Researcher: What surface of the target does this binder cover?

Modeller: It covers several strands and an adjoining acidic loop of NudJ, a phosphatase from Gammaproteobacteria. The binder is a helical minibinder of 90 residues. All structures and outcomes here are computed, not measured.

Researcher: The target sequence is: MSHAVTLAVIVRANERFLMVEEWQQGKVMFNQPAGHLEPGENLLDGARRELLEETGLALPLTEAVGVYQYTAPDNGKHFVRFTFCTEVAEPLATYPQDPDGDIIRCHWLTLAEIAALGDRLRSPLILASLQDYLKGERFPLSALKPAPR

The binder starts as: HLSEAEQRRRIAREFRRAIEEAEREGDKEAFVERMRELAAESAEEVEDEEFRRRMRKLSEKARYLAEHGVDEESAANLKRGFRSLIERLQ

Here is the predicted structure of the unmutated complex.
């Protein structure tokens, strides 16, 4: 019995946020660019890797938004999710390259459009983290220390 | 009766041909339907479990796009998925 660690990224362009449309266990769901931390991987490296794999975007992350806990009601799995953020001047073209082929396409959606997805959202942490982000909740990336050698 | 290796090469050729035709014609909907058909036909012809798993996933993705609409990004993404899987047949 263990917690899964996941990394997620809020990418904002004007009033729009980057979302991925993904195949998940026989269903199509919507999420932020996100995925599991791999063994030996630093948190920031994992977040950048997932962003690149799922959207094709190589962007600097500027801050952390929050660390969230969630137990999925369907299977009882426990998650710890680190959500980071970055901003771009306008929506960018995307190019998913995820190894498992789960990403169908990406979208730049307003908060209202994201909320309207309802139960197609992969987890409640998506809207929770966007609301925290919009309130200005941040902590510095320097708080996230890489593993000692 | 083809060997496993000969079946893999035949499957790879069929997919490459279909991808090349789709690039020439530019019809995203026809491409998605053709990939859906080929994926369904090919899923049972190779004994490799990983290949079958990935082929089924790509077939399901193609079915979804056929039902819910395909655009330039999703068509390109589907094409890349099939290309990547075909490379593993080598």

What does K61I+S74A do?

Modeller: Binder K61, in helix 3, packs against target I104 and hydrogen-bonds to the backbone of G101 and I103. Binder S74, in helix 4, touches target R105. The pair is predicted to bind better and becomes the parent sequence, on which further mutations are made. I61 lies against target W23 and I104, while A74 keeps the R105 contact. Isoleucine plausibly suits that nonpolar patch, though neither mutation is isolated.

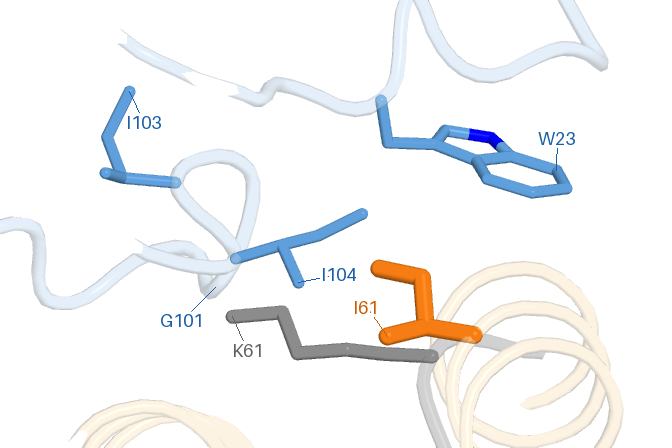
K61I is shown with target W23, G101, I103 and I104, with the old side chain gray, the new one orange and the target blue. Here and below, any dashes link polar atoms that lie close in one sampled model; the text goes by what most predictions agree on, which may be fewer bonds.

Researcher: And E73L+N77D, in helix 4?

Modeller: E73 hydrogen-bonds to target T94 and the C106 backbone and touches P96 and R105. N77 contacts target P96 and bonds to the I104 backbone. Predicted affinity is far lower, with no reliable placement of the binder. Lost hydrogen bonds may be responsible, since leucine's side chain makes none and aspartate lacks asparagine's donor.

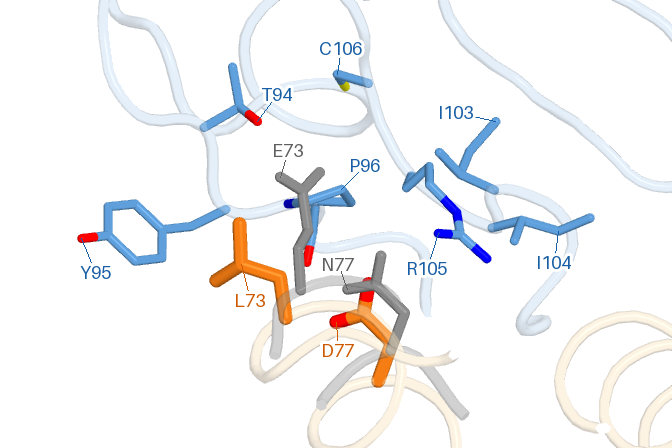
E73L+N77D is shown with target T94, P96, I104, R105 and C106.

Researcher: What about R88A?

Modeller: R88, further along helix 4, has no lasting contact with the target. Predicted affinity is essentially unchanged, and the parent sequence stays. Alanine finds no partner either, so the position seems to lie outside the interface.

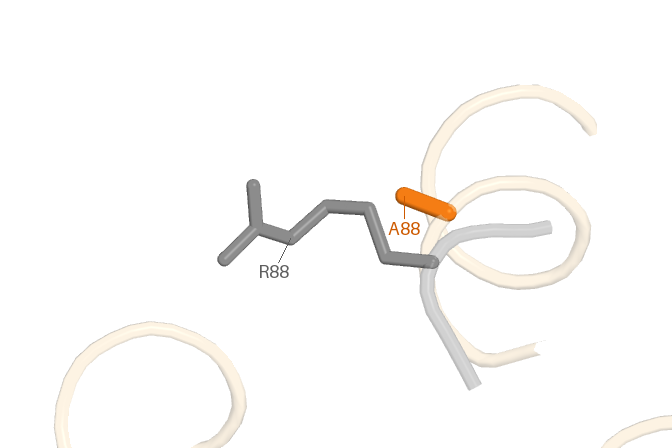
R88A is shown with no target residue near enough to draw.

Researcher: How does R54K+E73K fare?

Modeller: R54 forms a salt bridge with target D100, and E73 bonds to target T94 and C106. This variant is predicted to bind worse. K54 hardly reaches D100, and K73 has only a bond to the T94 backbone. Either loss could contribute.

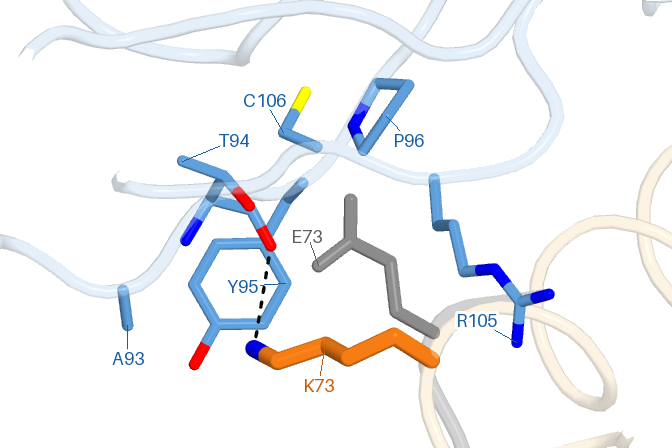
E73K is shown with target T94, P96, R105 and C106.

Researcher: What happens with A74I?

Modeller: A74 rests against target R105. With isoleucine, the design is predicted to bind far worse. No dependable bound arrangement emerges. Serine and alanine both fit here, so a larger, branched side chain probably lacks room.

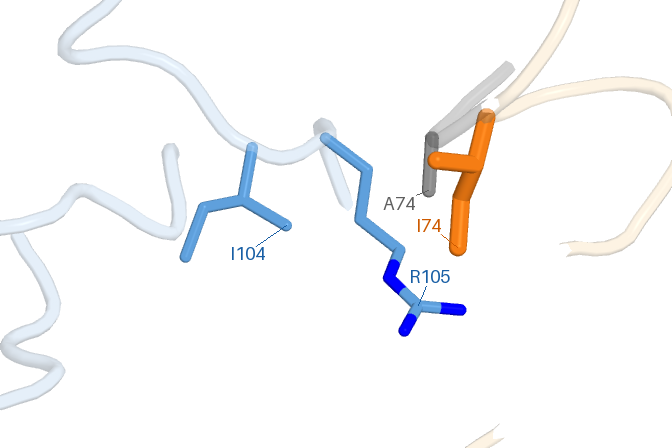
A74I is shown beside target I104 and R105.

Researcher: And E73Y?

Modeller: The glutamate links target T94 and C106 while lying against P96 and R105. Predicted affinity is lower. Tyrosine rests on target A93 and Y95 instead, and the binder also loses links to target D100 and P99. The ring's packing apparently cannot replace the glutamate's hydrogen bonds.

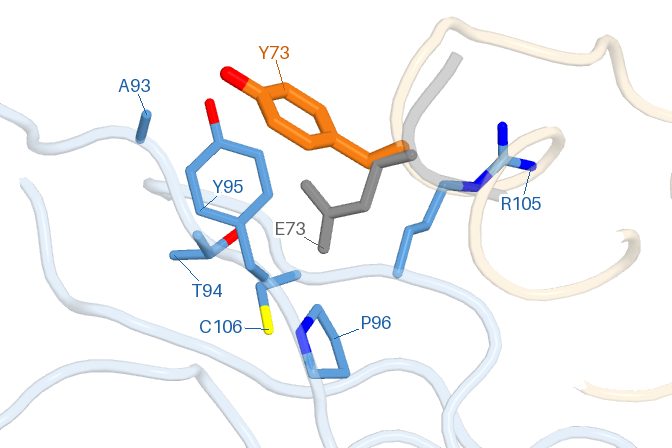
E73Y is shown with target A93, T94, Y95, P96, R105 and C106.

Researcher: What comes of L65V+E73L?

Modeller: L65 grazes target I104 and R105, and E73 has its bonds to target T94 and C106. The pair is predicted to bind worse. V65 only brushes I104, while L73 touches target P96, R105 and C106 without hydrogen bonds. That again suggests the glutamate's bonds matter, though valine may share the cost.

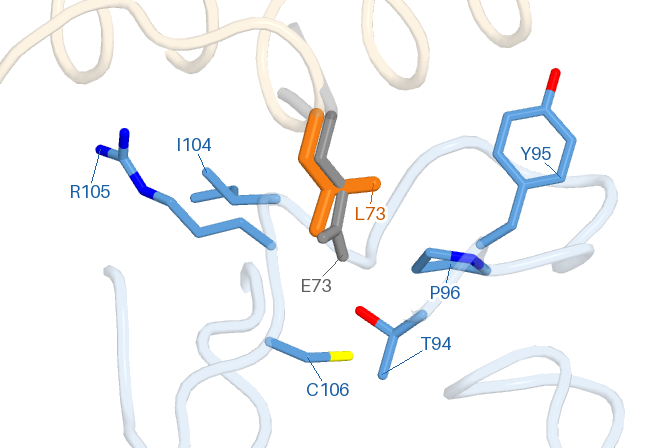
E73L is shown with target T94, P96, R105 and C106.

Researcher: How about Y64W+R80V?

Modeller: Y64 hydrogen-bonds to target E21 and sits against V28 and I104, while R80 bonds to the backbone of target P96. Predicted affinity is much lower. W64 lies on target W23 and V28, and V80 on target Q97. Both hydrogen bonds are gone, and the new packing probably fails to compensate.

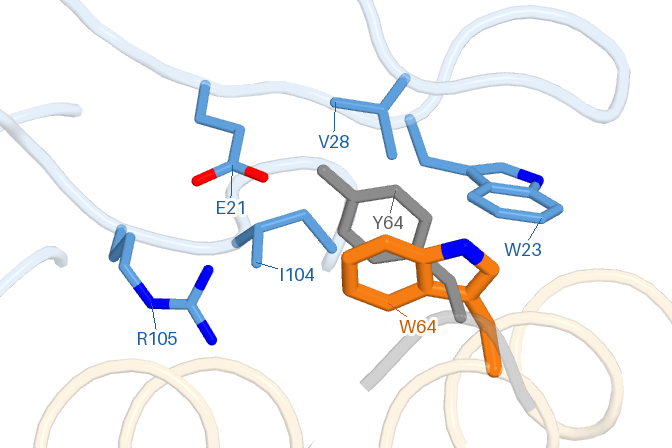
Y64W is shown among target E21, W23, V28 and I104.

Researcher: What does I61Q+R80F give?

Modeller: I61 covers target W23 and I104, and R80 holds the target's P96 backbone. The result is predicted to bind far worse. Q61 keeps W23 and bonds to the backbone of target G101, but leaves I104. F80 lies along target Q97, D98 and P99. A likely problem is mismatched chemistry, with a polar group on the nonpolar patch and a nonpolar ring on the acidic loop.

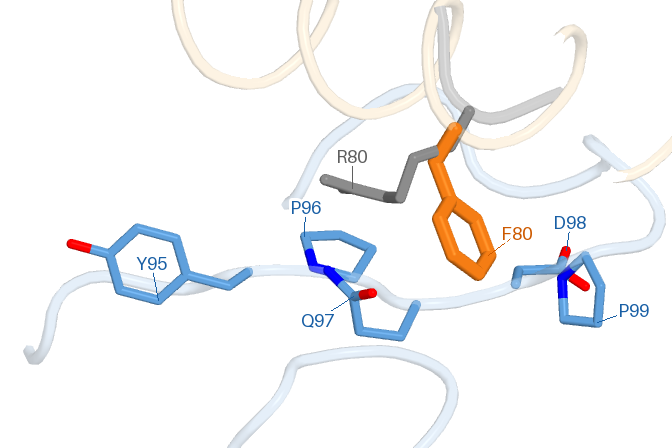
R80F is shown along target P96, Q97, D98 and P99.

Researcher: And E60P+Y64L?

Modeller: E60 leans on target W23, and Y64 spans target E21, V28 and I104. This step gives far lower predicted affinity. The binder's position becomes uncertain. Proline may disrupt helix 3, and leucine cannot supply the hydrogen bond to E21.

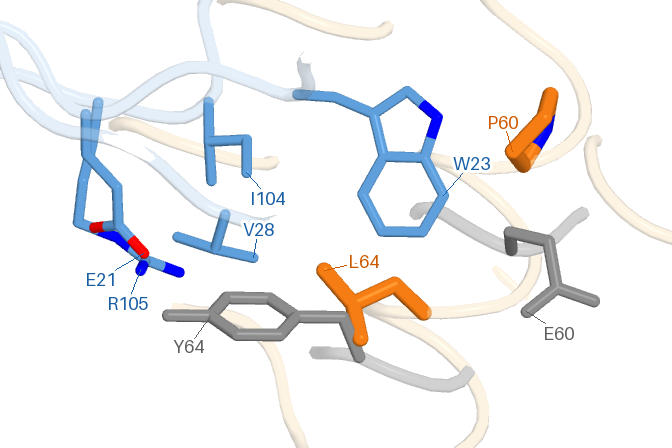
E60P+Y64L is shown with target E21, W23, V28 and I104.

Researcher: What is the effect of L65A?

Modeller: L65 makes only glancing contact with target I104 and R105. The alanine variant is predicted to bind worse. A65 has no stable target contact, and binder A74 loses its contact with R105. Leucine may therefore support the packing of its neighbours.

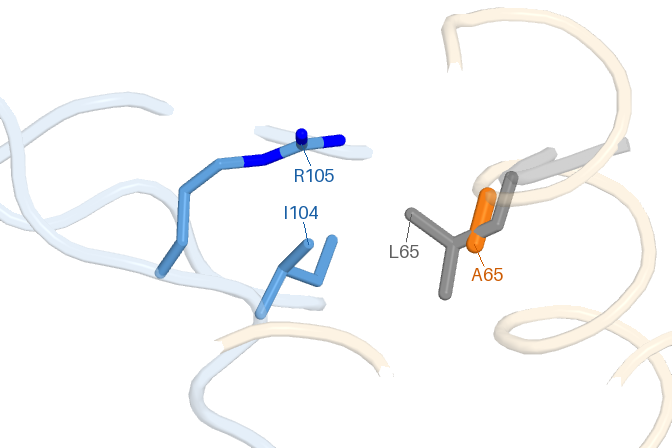
L65A is shown near target I104 and R105.

Researcher: What about E60G?

Modeller: E60 rests against target W23. Predicted affinity is higher, so E60G joins K61I+S74A in the parent sequence. Glycine scarcely meets W23, but binder L65 now settles onto target I104, although links to target D100 and P99 are lost. Removing the side chain may let helix 3 sit more snugly.

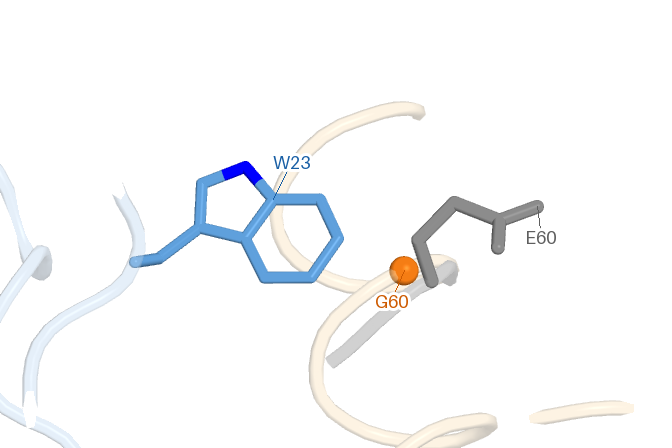
E60G is shown beside target W23.

Researcher: How does L58R do on that parent sequence?

Modeller: L58, in helix 3, has no persistent target contact. The mutant is predicted to bind much worse. R58 bonds to the backbone of target D100, while binder K57 loses its own bond there. Packing is also lost between binder I61 and target I104, and between binder Y64 and target E21. The new bond seems to come at the expense of the central fit.

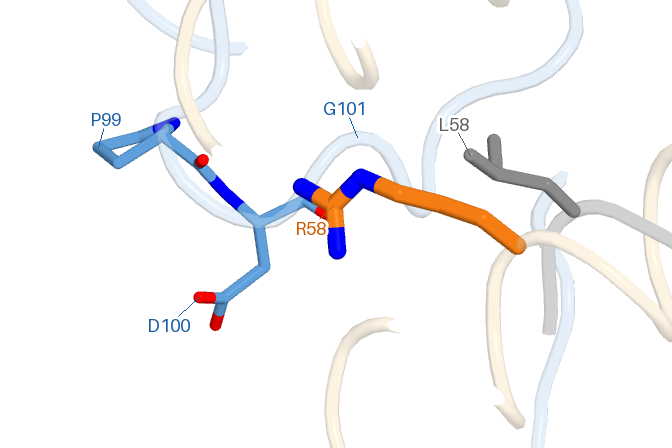
L58R is shown with target P99, D100 and G101.

Researcher: And Y64L+G69P?

Modeller: Y64 bonds to target E21, and the backbone of G69, in the binder loop between helices 3 and 4, bonds to target R105. Predicted affinity is far lower, and no trustworthy complex emerges. Leucine lacks the tyrosine's hydroxyl and proline may distort the loop, but their effects cannot be separated.

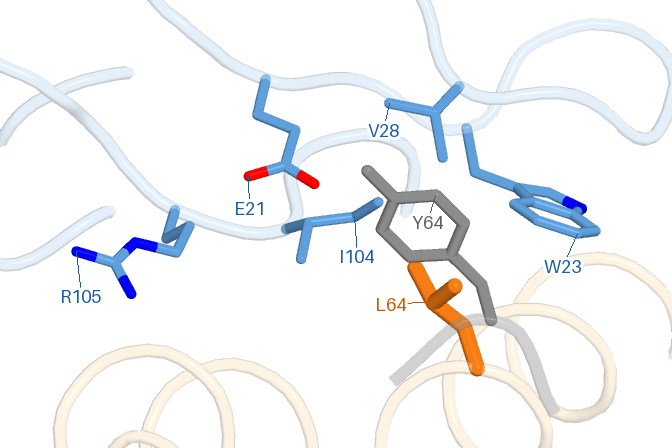
Y64L is shown with target E21, W23, V28 and I104.

Researcher: What follows from Y64R+L65M?

Modeller: Both original residues touch target I104, and Y64 also meets target E21 and V28. The pair is predicted to bind far worse. Its placement is too uncertain to read contacts from. Arginine could in principle pair with E21, but two flexible side chains may fill this surface poorly.

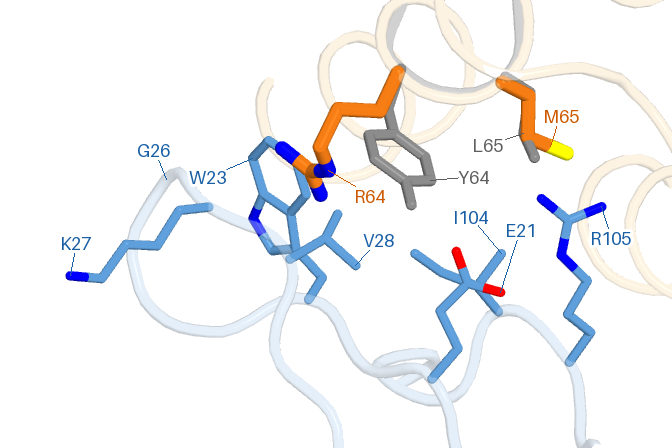
Y64R+L65M is laid onto the parent sequence's pose, near target E21, W23, V28 and I104.

Researcher: What about K57A+Y64Q?

Modeller: K57 touches target W23, bonds to the D100 backbone and forms a salt bridge with D102. Y64 sits on target E21, V28 and I104. Predicted affinity is much lower, with no well-defined bound position. Removing both a charge pair and an aromatic ring probably leaves helix 3 poorly anchored.

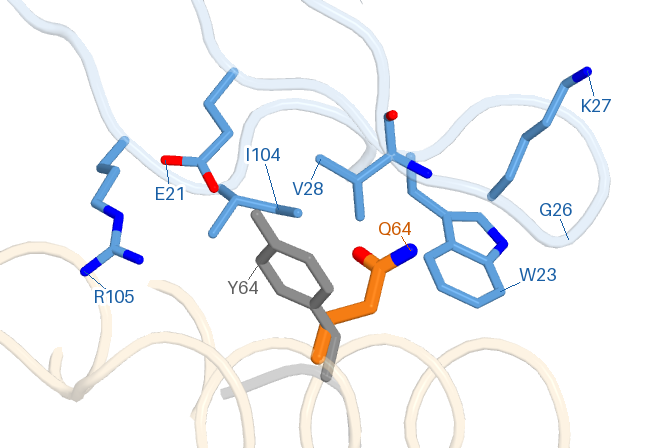
Y64Q is overlaid on the parent sequence's pose, with target E21, W23, V28 and I104.

Researcher: How does G60N+I61V turn out?

Modeller: G60 just skims target W23, and I61 contacts target W23 and I104. This variant is predicted to bind far worse. N60 rests on W23 and V61 keeps both partners, but binder L65 leaves I104. A side chain at 60 may undo the closer fit, and valine offers less surface, though these small contact changes hardly explain so large a drop.

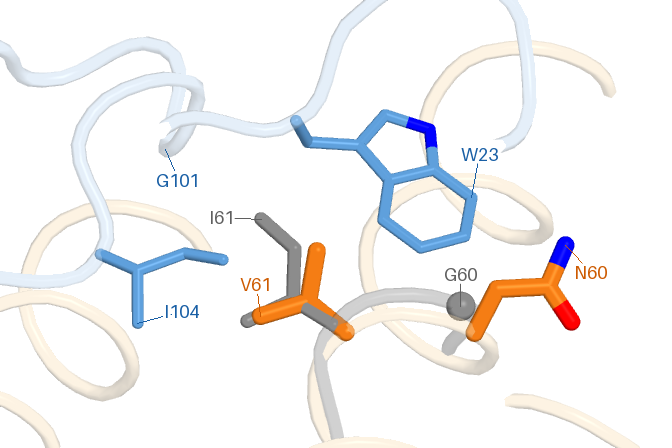
G60N+I61V is shown with target W23, G101 and I104.

Researcher: And M55I+L58R?

Modeller: Neither M55 nor L58, both in helix 3, keeps a steady hold on the target. Together the mutations give higher predicted affinity, and both enter the parent sequence. R58 now bonds to the backbone of target G101 instead of D100, while I55 has no lasting target contact. Because L58R alone is predicted to bind much worse on the same background, M55I makes the difference. It may alter the binder's internal packing and so redirect the arginine, but its effect alone is unknown.

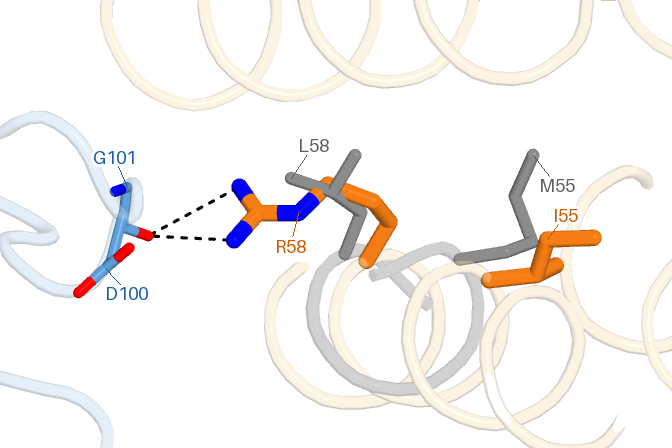
M55I+L58R is shown with target D100 and G101.

Researcher: Which design is best overall?

Modeller: The one carrying M55I+L58R+E60G+K61I+S74A. It is predicted to bind far better than the starting design, and its interface is modelled with confidence. Its sequence is: HLSEAEQRRRIAREFRRAIEEAEREGDKEAFVERMRELAAESAEEVEDEEFRRRIRKRSGIARYLAEHGVDEEAAANLKRGFRSLIERLQ

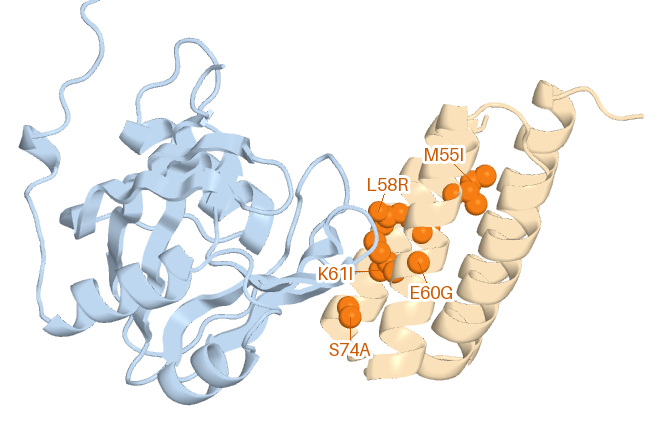
The final complex is shown with the target pale blue, the binder pale orange and the side chains that differ from the start as orange spheres.

Researcher: So what does this target want from a binder?

Modeller: The predictions favor a nonpolar centre ringed by specific polar contacts. On binder helix 3, I61 covers target W23 and I104, L65 adds packing on I104, and Y64 combines an aromatic ring with a hydrogen bond to target E21. Glycine is favored at 60, next to W23.

Toward the acidic loop, they favor basic side chains that also reach the backbone. Binder K57 pairs with target D102, and in the final design binder R80 pairs with target D98. Binder R58 reaches target G101, but is favored only alongside I55.

Around target R105, the binder supplies the G69 backbone, a salt bridge from D71 and a small side chain at 74. Binder E73 hydrogen-bonds to target T94 and C106, and binder N77 to target I104.

The predictions disfavor bulk at 74, shortening L65, and introducing R58 alone. Every variant replacing E73 or Y64 has lower predicted affinity, although Y64 only ever changes together with another residue. The same caution applies to the disfavored prolines at 60 and 69 and the nonpolar residues at 80.